# Side-chain replacements in a minibinder against SdhE

The binder covers a mixed surface on the FAD assembly factor SdhE from Hyphomicrobiales: a helix with a phenylalanine among basic side chains, the loop that follows it, and a neighboring acidic stretch containing two prolines. The 71-residue minibinder lays its first and third helices across this surface.

Target sequence: MTTLDADAVRRRKISFRAWHRGTREMDLIMGRFADAELASLDAAALDSFEALMEQPDPDLYKWVSGEAPVPPDVDAAFLARIRDFHANSGALRG

Starting binder: DDFERIYRRGRRLLVRLFRSDGGKNPELVRKLNRKLQKAYDDVKRNPGDREAQRKFRRSMNSVFDEILEQL

Modelled complex:
Amino acid sequence: MTTLDADAVRRRKISFRAWHRGTREMDLIMGRFADAELASLDAAALDSFEALMEQPDPDLYKWVSGEAPVPPDVDAAFLARIRDFHANSGALRG
Amino acid sequence: DDFERIYRRGRRLLVRLFRSDGGKNPELVRKLNRKLQKAYDDVKRNPGDREAQRKFRRSMNSVFDEILEQL
Repeated sequence: MTTLDADAVRRRKISFRAWHRGTREMDLIMGRFADAELASLDAAALDSFEALMEQPDPDLYKWVSGEAPVPPDVDAAFLARIRDFHANSGALRG
Repeated sequence: DDFERIYRRGRRLLVRLFRSDGGKNPELVRKLNRKLQKAYDDVKRNPGDREAQRKFRRSMNSVFDEILEQL
């Protein structure tokens, strides 16, 4: 355990949470972003992603989609990054 | 509902853990099953309560973390 990169363990846990959501759509939204981007996120972005993974799916969905305003204690720039990833990649179809 | 899906996925992961490591650490499997069941019961008792929903997610993340450490 102590020989493992704590940073790598943290990223694996975030990825696991991202892929284990309450709907298939939320799995794809969060999990595919994690697969593509998680390894390259800096420490501040990791903090933001980790915090988002504690939020309920209905809130995350509405914030990522732009359906509801992002609260001031949630990182709106990071949410926009997730939204832009899906808009640019065309990875989600439904 | 969203919480039922998360709950059922947690249950399936615990079955996988039991099959891979459960004979070695059955107390961990029982502990995680109790935590998962309590988390689900609590959120179902408080439908629409956003704070209860956040608590459920934190509890499920904790369960997922522990399962991942074993798998």

All structures and binding effects here are computed predictions, not experimental measurements. Each variant is compared with the parent sequence, the best design up to that point.

## Arg5Leu and Arg9Ile

With leucine in place of Arg5 and isoleucine in place of Arg9, the predicted interaction is severely undermined. In the parent, both arginines form salt bridges with target Asp27, and Arg9 hydrogen-bonds to the target backbone at Trp19 and Arg21. Aliphatic side chains can do neither, which may explain the loss, but the variant cannot be placed reliably enough to read its contacts.

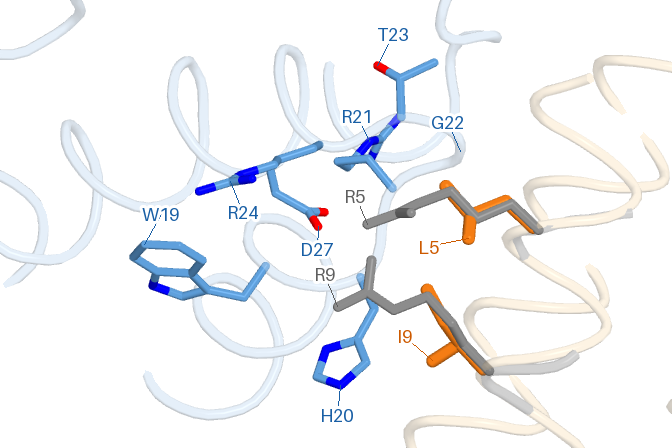
Leu5 and Ile9 overlaid on the parent's pose near target Trp19, Arg21 and Asp27, with old side chains gray, new ones orange and target residues blue. In every panel, a dashed line is a polar contact in that particular model; some don't hold up in repeat predictions, and the text doesn't count them.

## Arg5Tyr and Gln53Leu

Binding with tyrosine in place of Arg5 and leucine in place of Gln53 is tentatively predicted to fall. Tyr5 still touches target Gly22 but gives up Thr23 and the Asp27 salt bridge. Leu53 rests on target Pro56 as the glutamine does, so position 5 is the likelier cause.

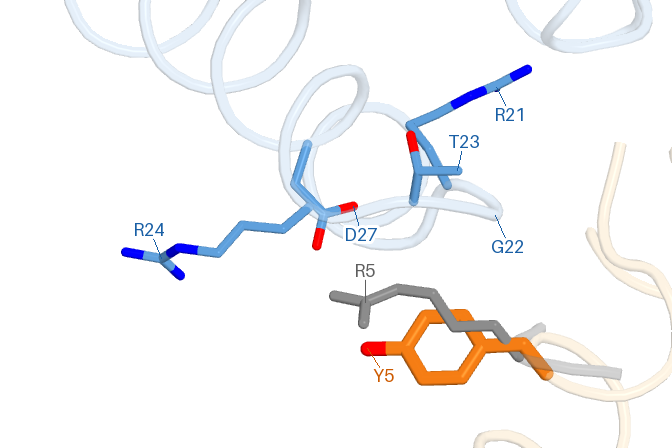
Tyrosine in place of Arg5, beside target Gly22, Thr23 and Asp27.

## Arg9Tyr and Leu13Met

According to the model, tyrosine in place of Arg9 with methionine in place of Leu13 likely has little effect on binding. Tyr9 trades the arginine's salt bridge and backbone bonds for a hydrogen bond to target His20, while Met13 stays against target Phe16. Binder Arg57 gains bonds to target Arg21 and Asp57, which may compensate.

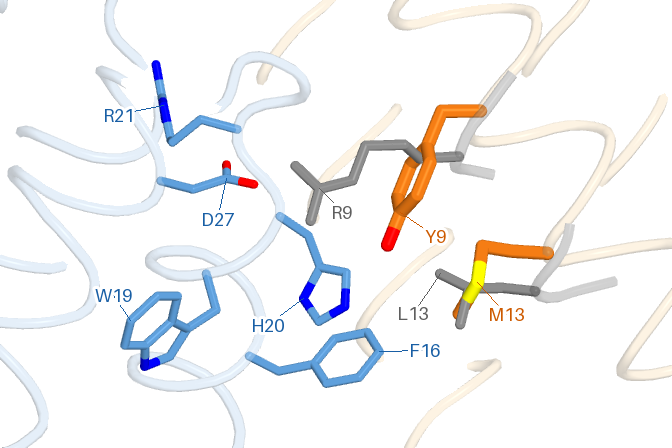
Tyr9 and Met13 replacing arginine and leucine, near target Phe16, His20 and Asp27.

## Asn61Ser and Phe64Gln

Given serine in place of Asn61 and glutamine in place of Phe64, the binder is expected to bind worse. The shorter serine loses the hydrogen bond to the backbone of target Met53. Gln64 keeps contact with target Phe16 but exchanges packing against His20 for a bond to its backbone. Either replacement could be responsible.

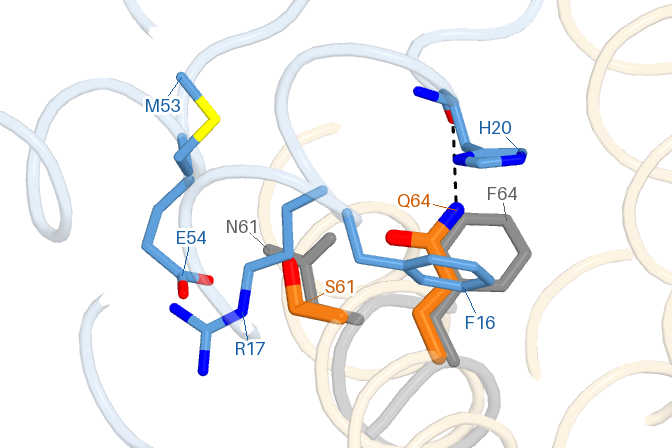
Ser61 and Gln64 replacing asparagine and phenylalanine, near target Phe16, His20 and Met53.

## Arg57Gln and Leu68Val

In simulations of the complex, the variant with glutamine in place of Arg57 and valine in place of Leu68 is predicted to bind more favorably than the parent. Arg57 bonds to the backbone of target His20 but sits close to target Arg21, another positive charge. Neutral Gln57 lies against target Glu54 and Gln55 instead. Val68 keeps the leucine's partners, target Arg12, Lys13 and Phe16, and binder Phe3 now reaches target Pro58. Relief of repulsion is a plausible reason, though neither replacement is tested alone. Both pass into the new parent sequence.

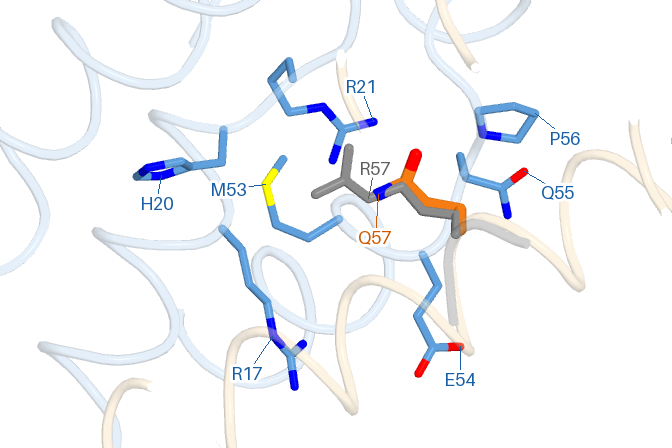
Glutamine in place of Arg57, near target Arg21, Glu54 and Gln55.

## Arg9Gln, Leu13Ile and Phe64Gly

Glutamine in place of Arg9, isoleucine in place of Leu13 and glycine in place of Phe64 amount to a predicted loss for binding. Gln9 retains only the contact with target His20, and Ile13 stays on target Phe16. Glycine removes the ring that covers both those residues. Binder Ile67 meets Phe16, apparently without making up for the combined losses.

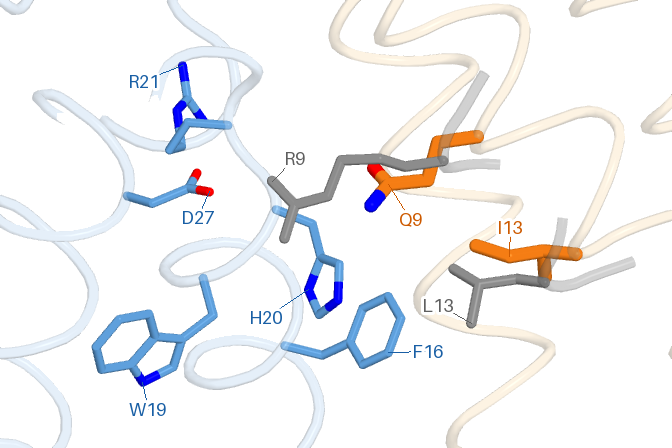
Gln9 and Ile13 replacing arginine and leucine, near target Phe16, His20 and Asp27.

## Gln57Tyr and Asp65Ser

With tyrosine in place of Gln57 and serine in place of Asp65, the modelled interaction is greatly weakened. The bulky tyrosine shifts to target Pro56 and Asp57, and binder Phe3 loses target Pro58. Ser65 still touches target Lys13 but cannot form the salt bridge with Arg17. Both crowding and the missing charge may contribute.

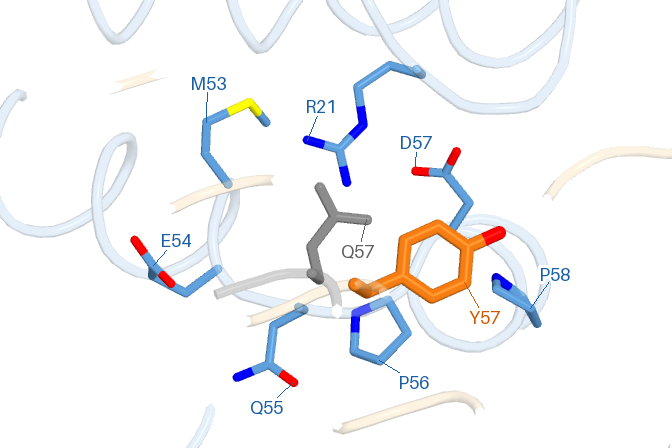
Tyrosine in place of Gln57, beside target Pro56, Asp57 and Pro58.

## Arg5Asn and Gln57Glu

Predicted binding with asparagine in place of Arg5 and glutamate in place of Gln57 appears sharply reduced. No dependable pose emerges, so any explanation rests on the parent. There, Arg5 pairs with target Asp27 and bonds to the backbone of Arg21 and Thr23, a network that a short, neutral asparagine is unlikely to sustain. Glu57 would also bring negative charge beside target Glu54.

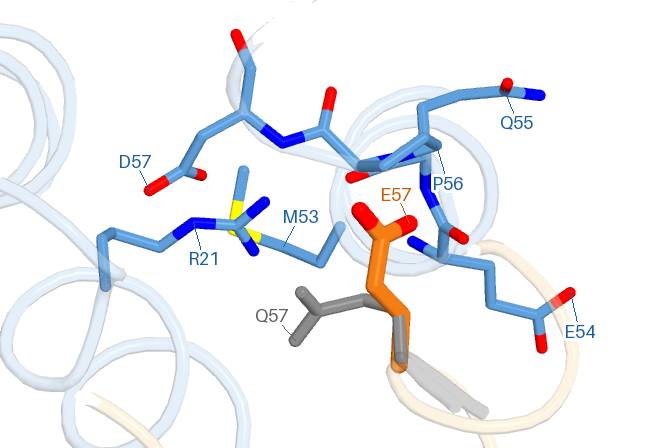
Glutamate in place of Gln57, overlaid on the parent's pose near target Glu54 and Asp57.

## Arg9Glu and Gln53Thr

The model suggests that glutamate in place of Arg9 with threonine in place of Gln53 likely diminishes binding. Thr53 preserves the contact with target Pro56. Glu9 touches target His20 but loses the backbone bonds and the salt bridge to target Asp27, and an acid is probably a poor neighbor for that aspartate.

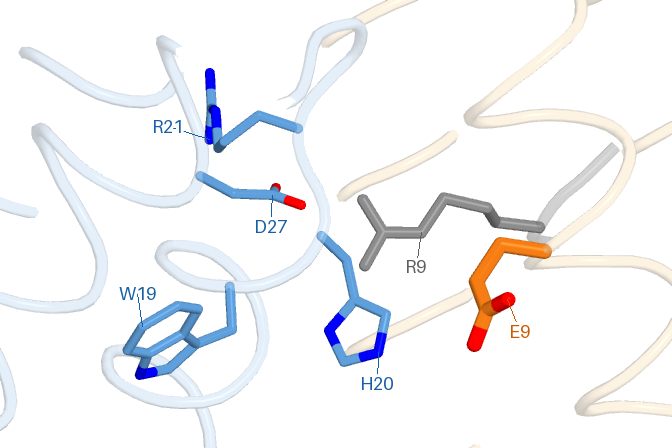
Glutamate in place of Arg9, near target His20 and Asp27.

## Asp2Pro, Arg9Gln and Phe64Tyr

Given proline in place of Asp2, glutamine in place of Arg9 and tyrosine in place of Phe64, the binder is expected to bind better. Proline, which suits the start of a helix, keeps the contact with target Gly22 and removes a negative charge near target Asp57. Gln9 loses the salt bridge but still bonds to the backbone of target Arg21. Tyr64 holds onto target Phe16 and His20, adding contact with Arg17 and a hydrogen bond to the His20 backbone. The credit cannot be divided, and all three enter the parent sequence.

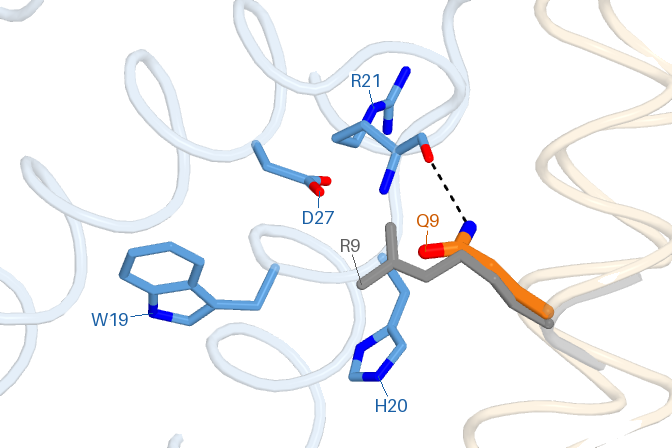
Glutamine in place of Arg9, near target His20, Arg21 and Asp27.

## Ile6Gln, Arg50Ser and Tyr64Gly

In simulations, the variant with glutamine in place of Ile6, serine in place of Arg50 and glycine in place of Tyr64 is predicted to bind about as favorably as the parent. Ser50 forfeits the salt bridge with target Asp59, and Gly64 only grazes target Phe16. New contacts may offset this: Gln6 bonds to the backbone of target His20, binder Gln57 bonds to target Arg21, and binder Ile67 meets Phe16.

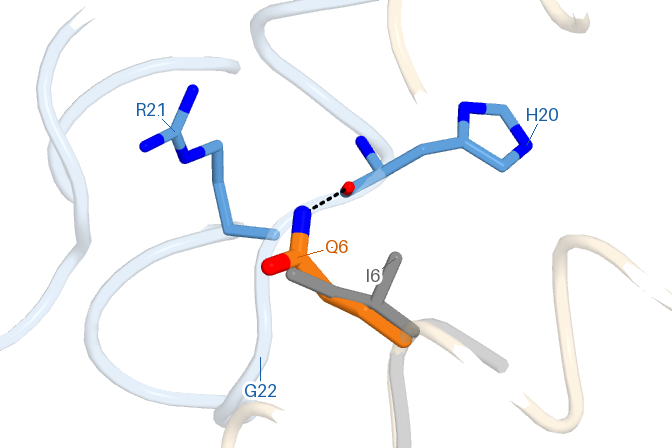
Glutamine in place of Ile6, beside target His20, Arg21 and Gly22.

## Gly22Asp and Ala52Pro

Aspartate in place of the binder's own Gly22, with proline in place of Ala52, is a loss for predicted binding. Neither position touches the target steadily, before or after, so direct contacts explain little, although target Phe16 exchanges binder Leu13 for Ile67. Proline may distort the third helix, or the binder's loop may need glycine's flexibility.

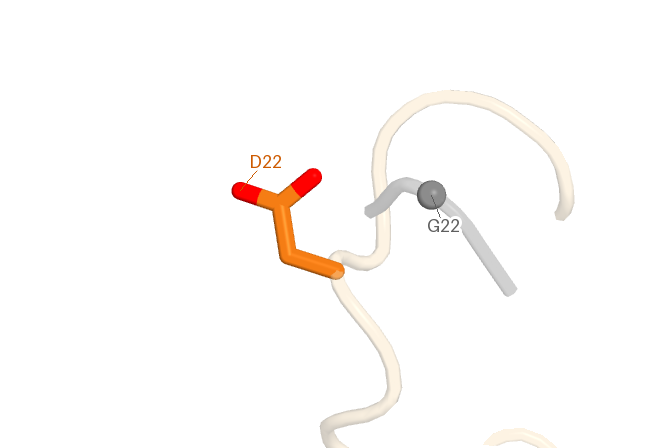
Aspartate in place of binder Gly22, with the parent overlaid on the new pose.

## Gln53Glu and Tyr64Phe

With glutamate in place of Gln53 and phenylalanine in place of Tyr64, the computed interaction is essentially undisturbed. Glu53 stays on target Pro56 despite the like charge of nearby Asp59. Phe64 covers target Phe16 and His20 but loses Arg17 and the backbone bond, suggesting that the tyrosine hydroxyl is dispensable.

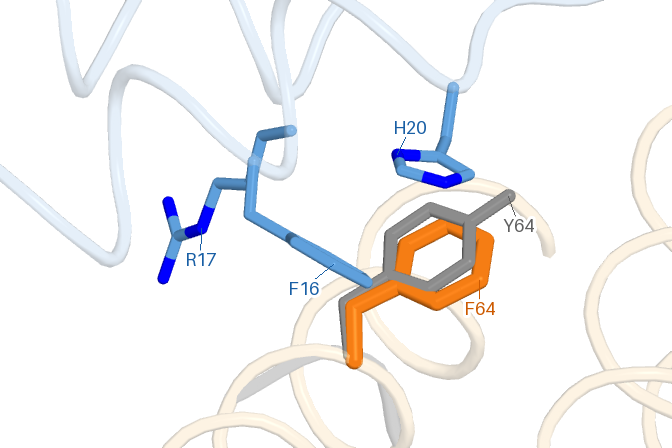
Phenylalanine in place of Tyr64, beside target Phe16, Arg17 and His20.

## Gln57Leu and Val68Thr

Binding with leucine in place of Gln57 and threonine in place of Val68 is tentatively predicted to fall steeply. Leu57 extends its contacts from target Glu54 to Gln55 and Pro56, while binder Phe3 loses target Pro58. Thr68, similar to valine in shape but polar, keeps target Arg12 and Lys13 and lets go of Phe16. That lost hydrophobic contact may be costly.

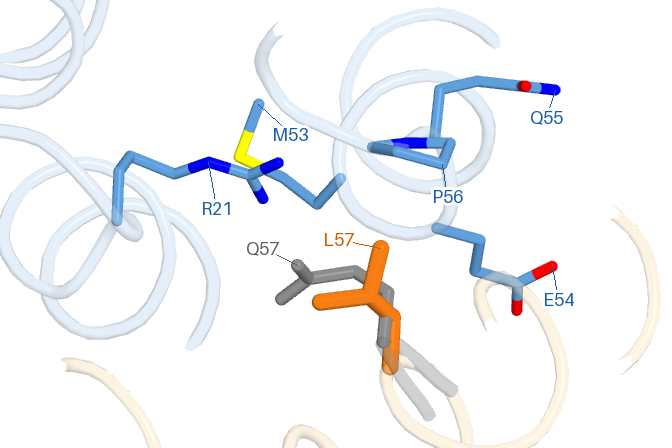
Leucine in place of Gln57, beside target Glu54, Gln55 and Pro56.

## Phe3Ser and Gln57Leu

By the model's account, serine in place of Phe3 with leucine in place of Gln57 likely leaves binding about the same. Ser3 gives up target Pro56 and Pro58, Leu57 again spans target Glu54 to Pro56, and binder Arg50 gains packing against Pro56 and Asp59. Since leucine is tolerated here, suspicion for the previous loss falls on Thr68, although removing Phe3 could also help accommodate the leucine.

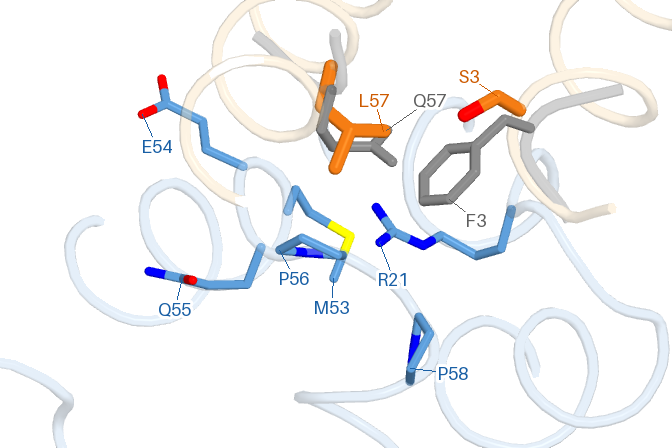
Ser3 and Leu57 replacing phenylalanine and glutamine, near target Glu54, Pro56 and Pro58.

## Val15Ala, Met60Ala and Leu71Gln

Given alanine in place of both Val15 and Met60, and glutamine in place of Leu71, the binder is expected to bind better. Of the old side chains, only Leu71 even brushes the target, at Arg12, and none of the new ones makes steady contact. Binder Ile67 does settle against target Phe16, but it also does so in variants that fare worse, so the contacts leave this gain unexplained. All three replacements join the parent sequence.

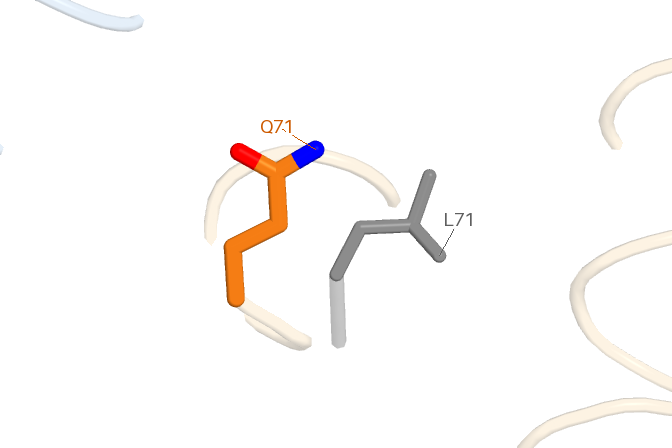
Glutamine in place of binder Leu71, with no target residue close enough to show.

## Pro2Ile and Tyr64Asp

In simulations, the variant with isoleucine in place of Pro2 and aspartate in place of Tyr64 is predicted to bind less favorably than the parent. Ile2 moves from target Gly22 to Thr23 and Pro58, and binder Arg5 loses its bonds to the target loop's backbone. Asp64 touches target Phe16 and Arg17 but no longer His20. The loosened Arg5 network and a charge set against Phe16 are both plausible causes.

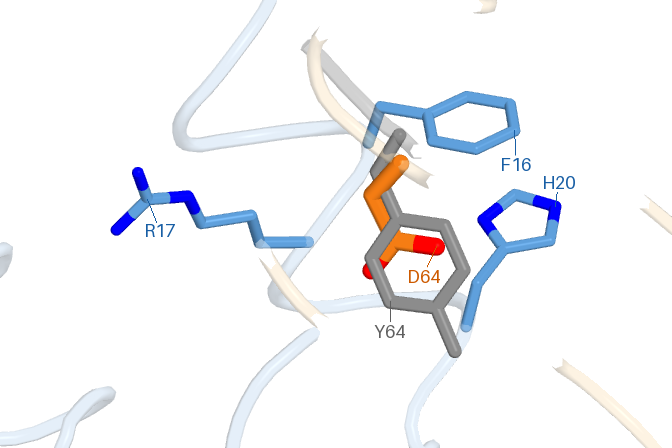
Aspartate in place of Tyr64, beside target Phe16, Arg17 and His20.

## The final design and what the target wants

The best design carries Pro2, Gln9, Ala15, Gln57, Ala60, Tyr64, Val68 and Gln71, and is predicted to bind far better than the starting one.

Final binder: DPFERIYRQGRRLLARLFRSDGGKNPELVRKLNRKLQKAYDDVKRNPGDREAQRKFQRSANSVYDEIVEQQ

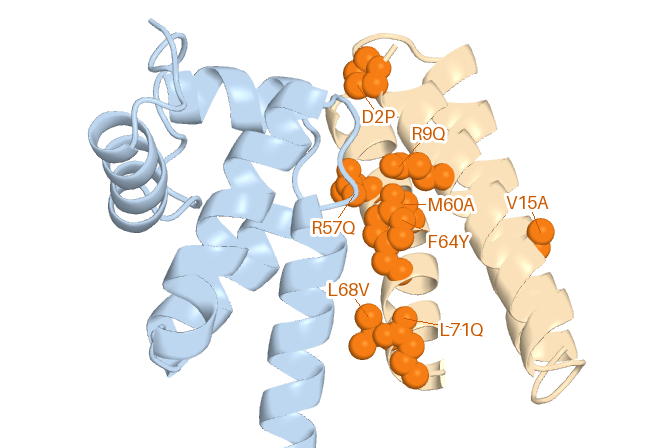
The final complex, with the target pale blue, the binder pale orange and side chains that differ from the start as orange spheres.

On the binder's first helix, the predictions favor Arg5, which pairs with target Asp27 and bonds to the adjacent loop's backbone. Every variant replacing it fares worse, though always alongside another change. Position 2 does well as proline, and position 9 can manage with glutamine or tyrosine, whereas the variants with isoleucine or glutamate there lose ground.

Around target Phe16, the predictions favor hydrophobic cover from binder Leu13, Ile67 and Val68. An aromatic ring at position 64 suits this patch, although glycine is tolerated in one setting. Nearby, the best design keeps Asp65 and Glu69 opposite target Arg17 and Lys13, and Asn61 bonded to the backbone of target Met53. Binder position 57, between target Arg21 and Glu54, seems best served by an uncharged side chain of moderate size, such as glutamine.

The predictions argue against glutamate or tyrosine at binder position 57, glutamine or aspartate at 64, losing the acid at 65, threonine at 68 and proline within the third helix. Each of these cautions is inferred from replacements made in combination.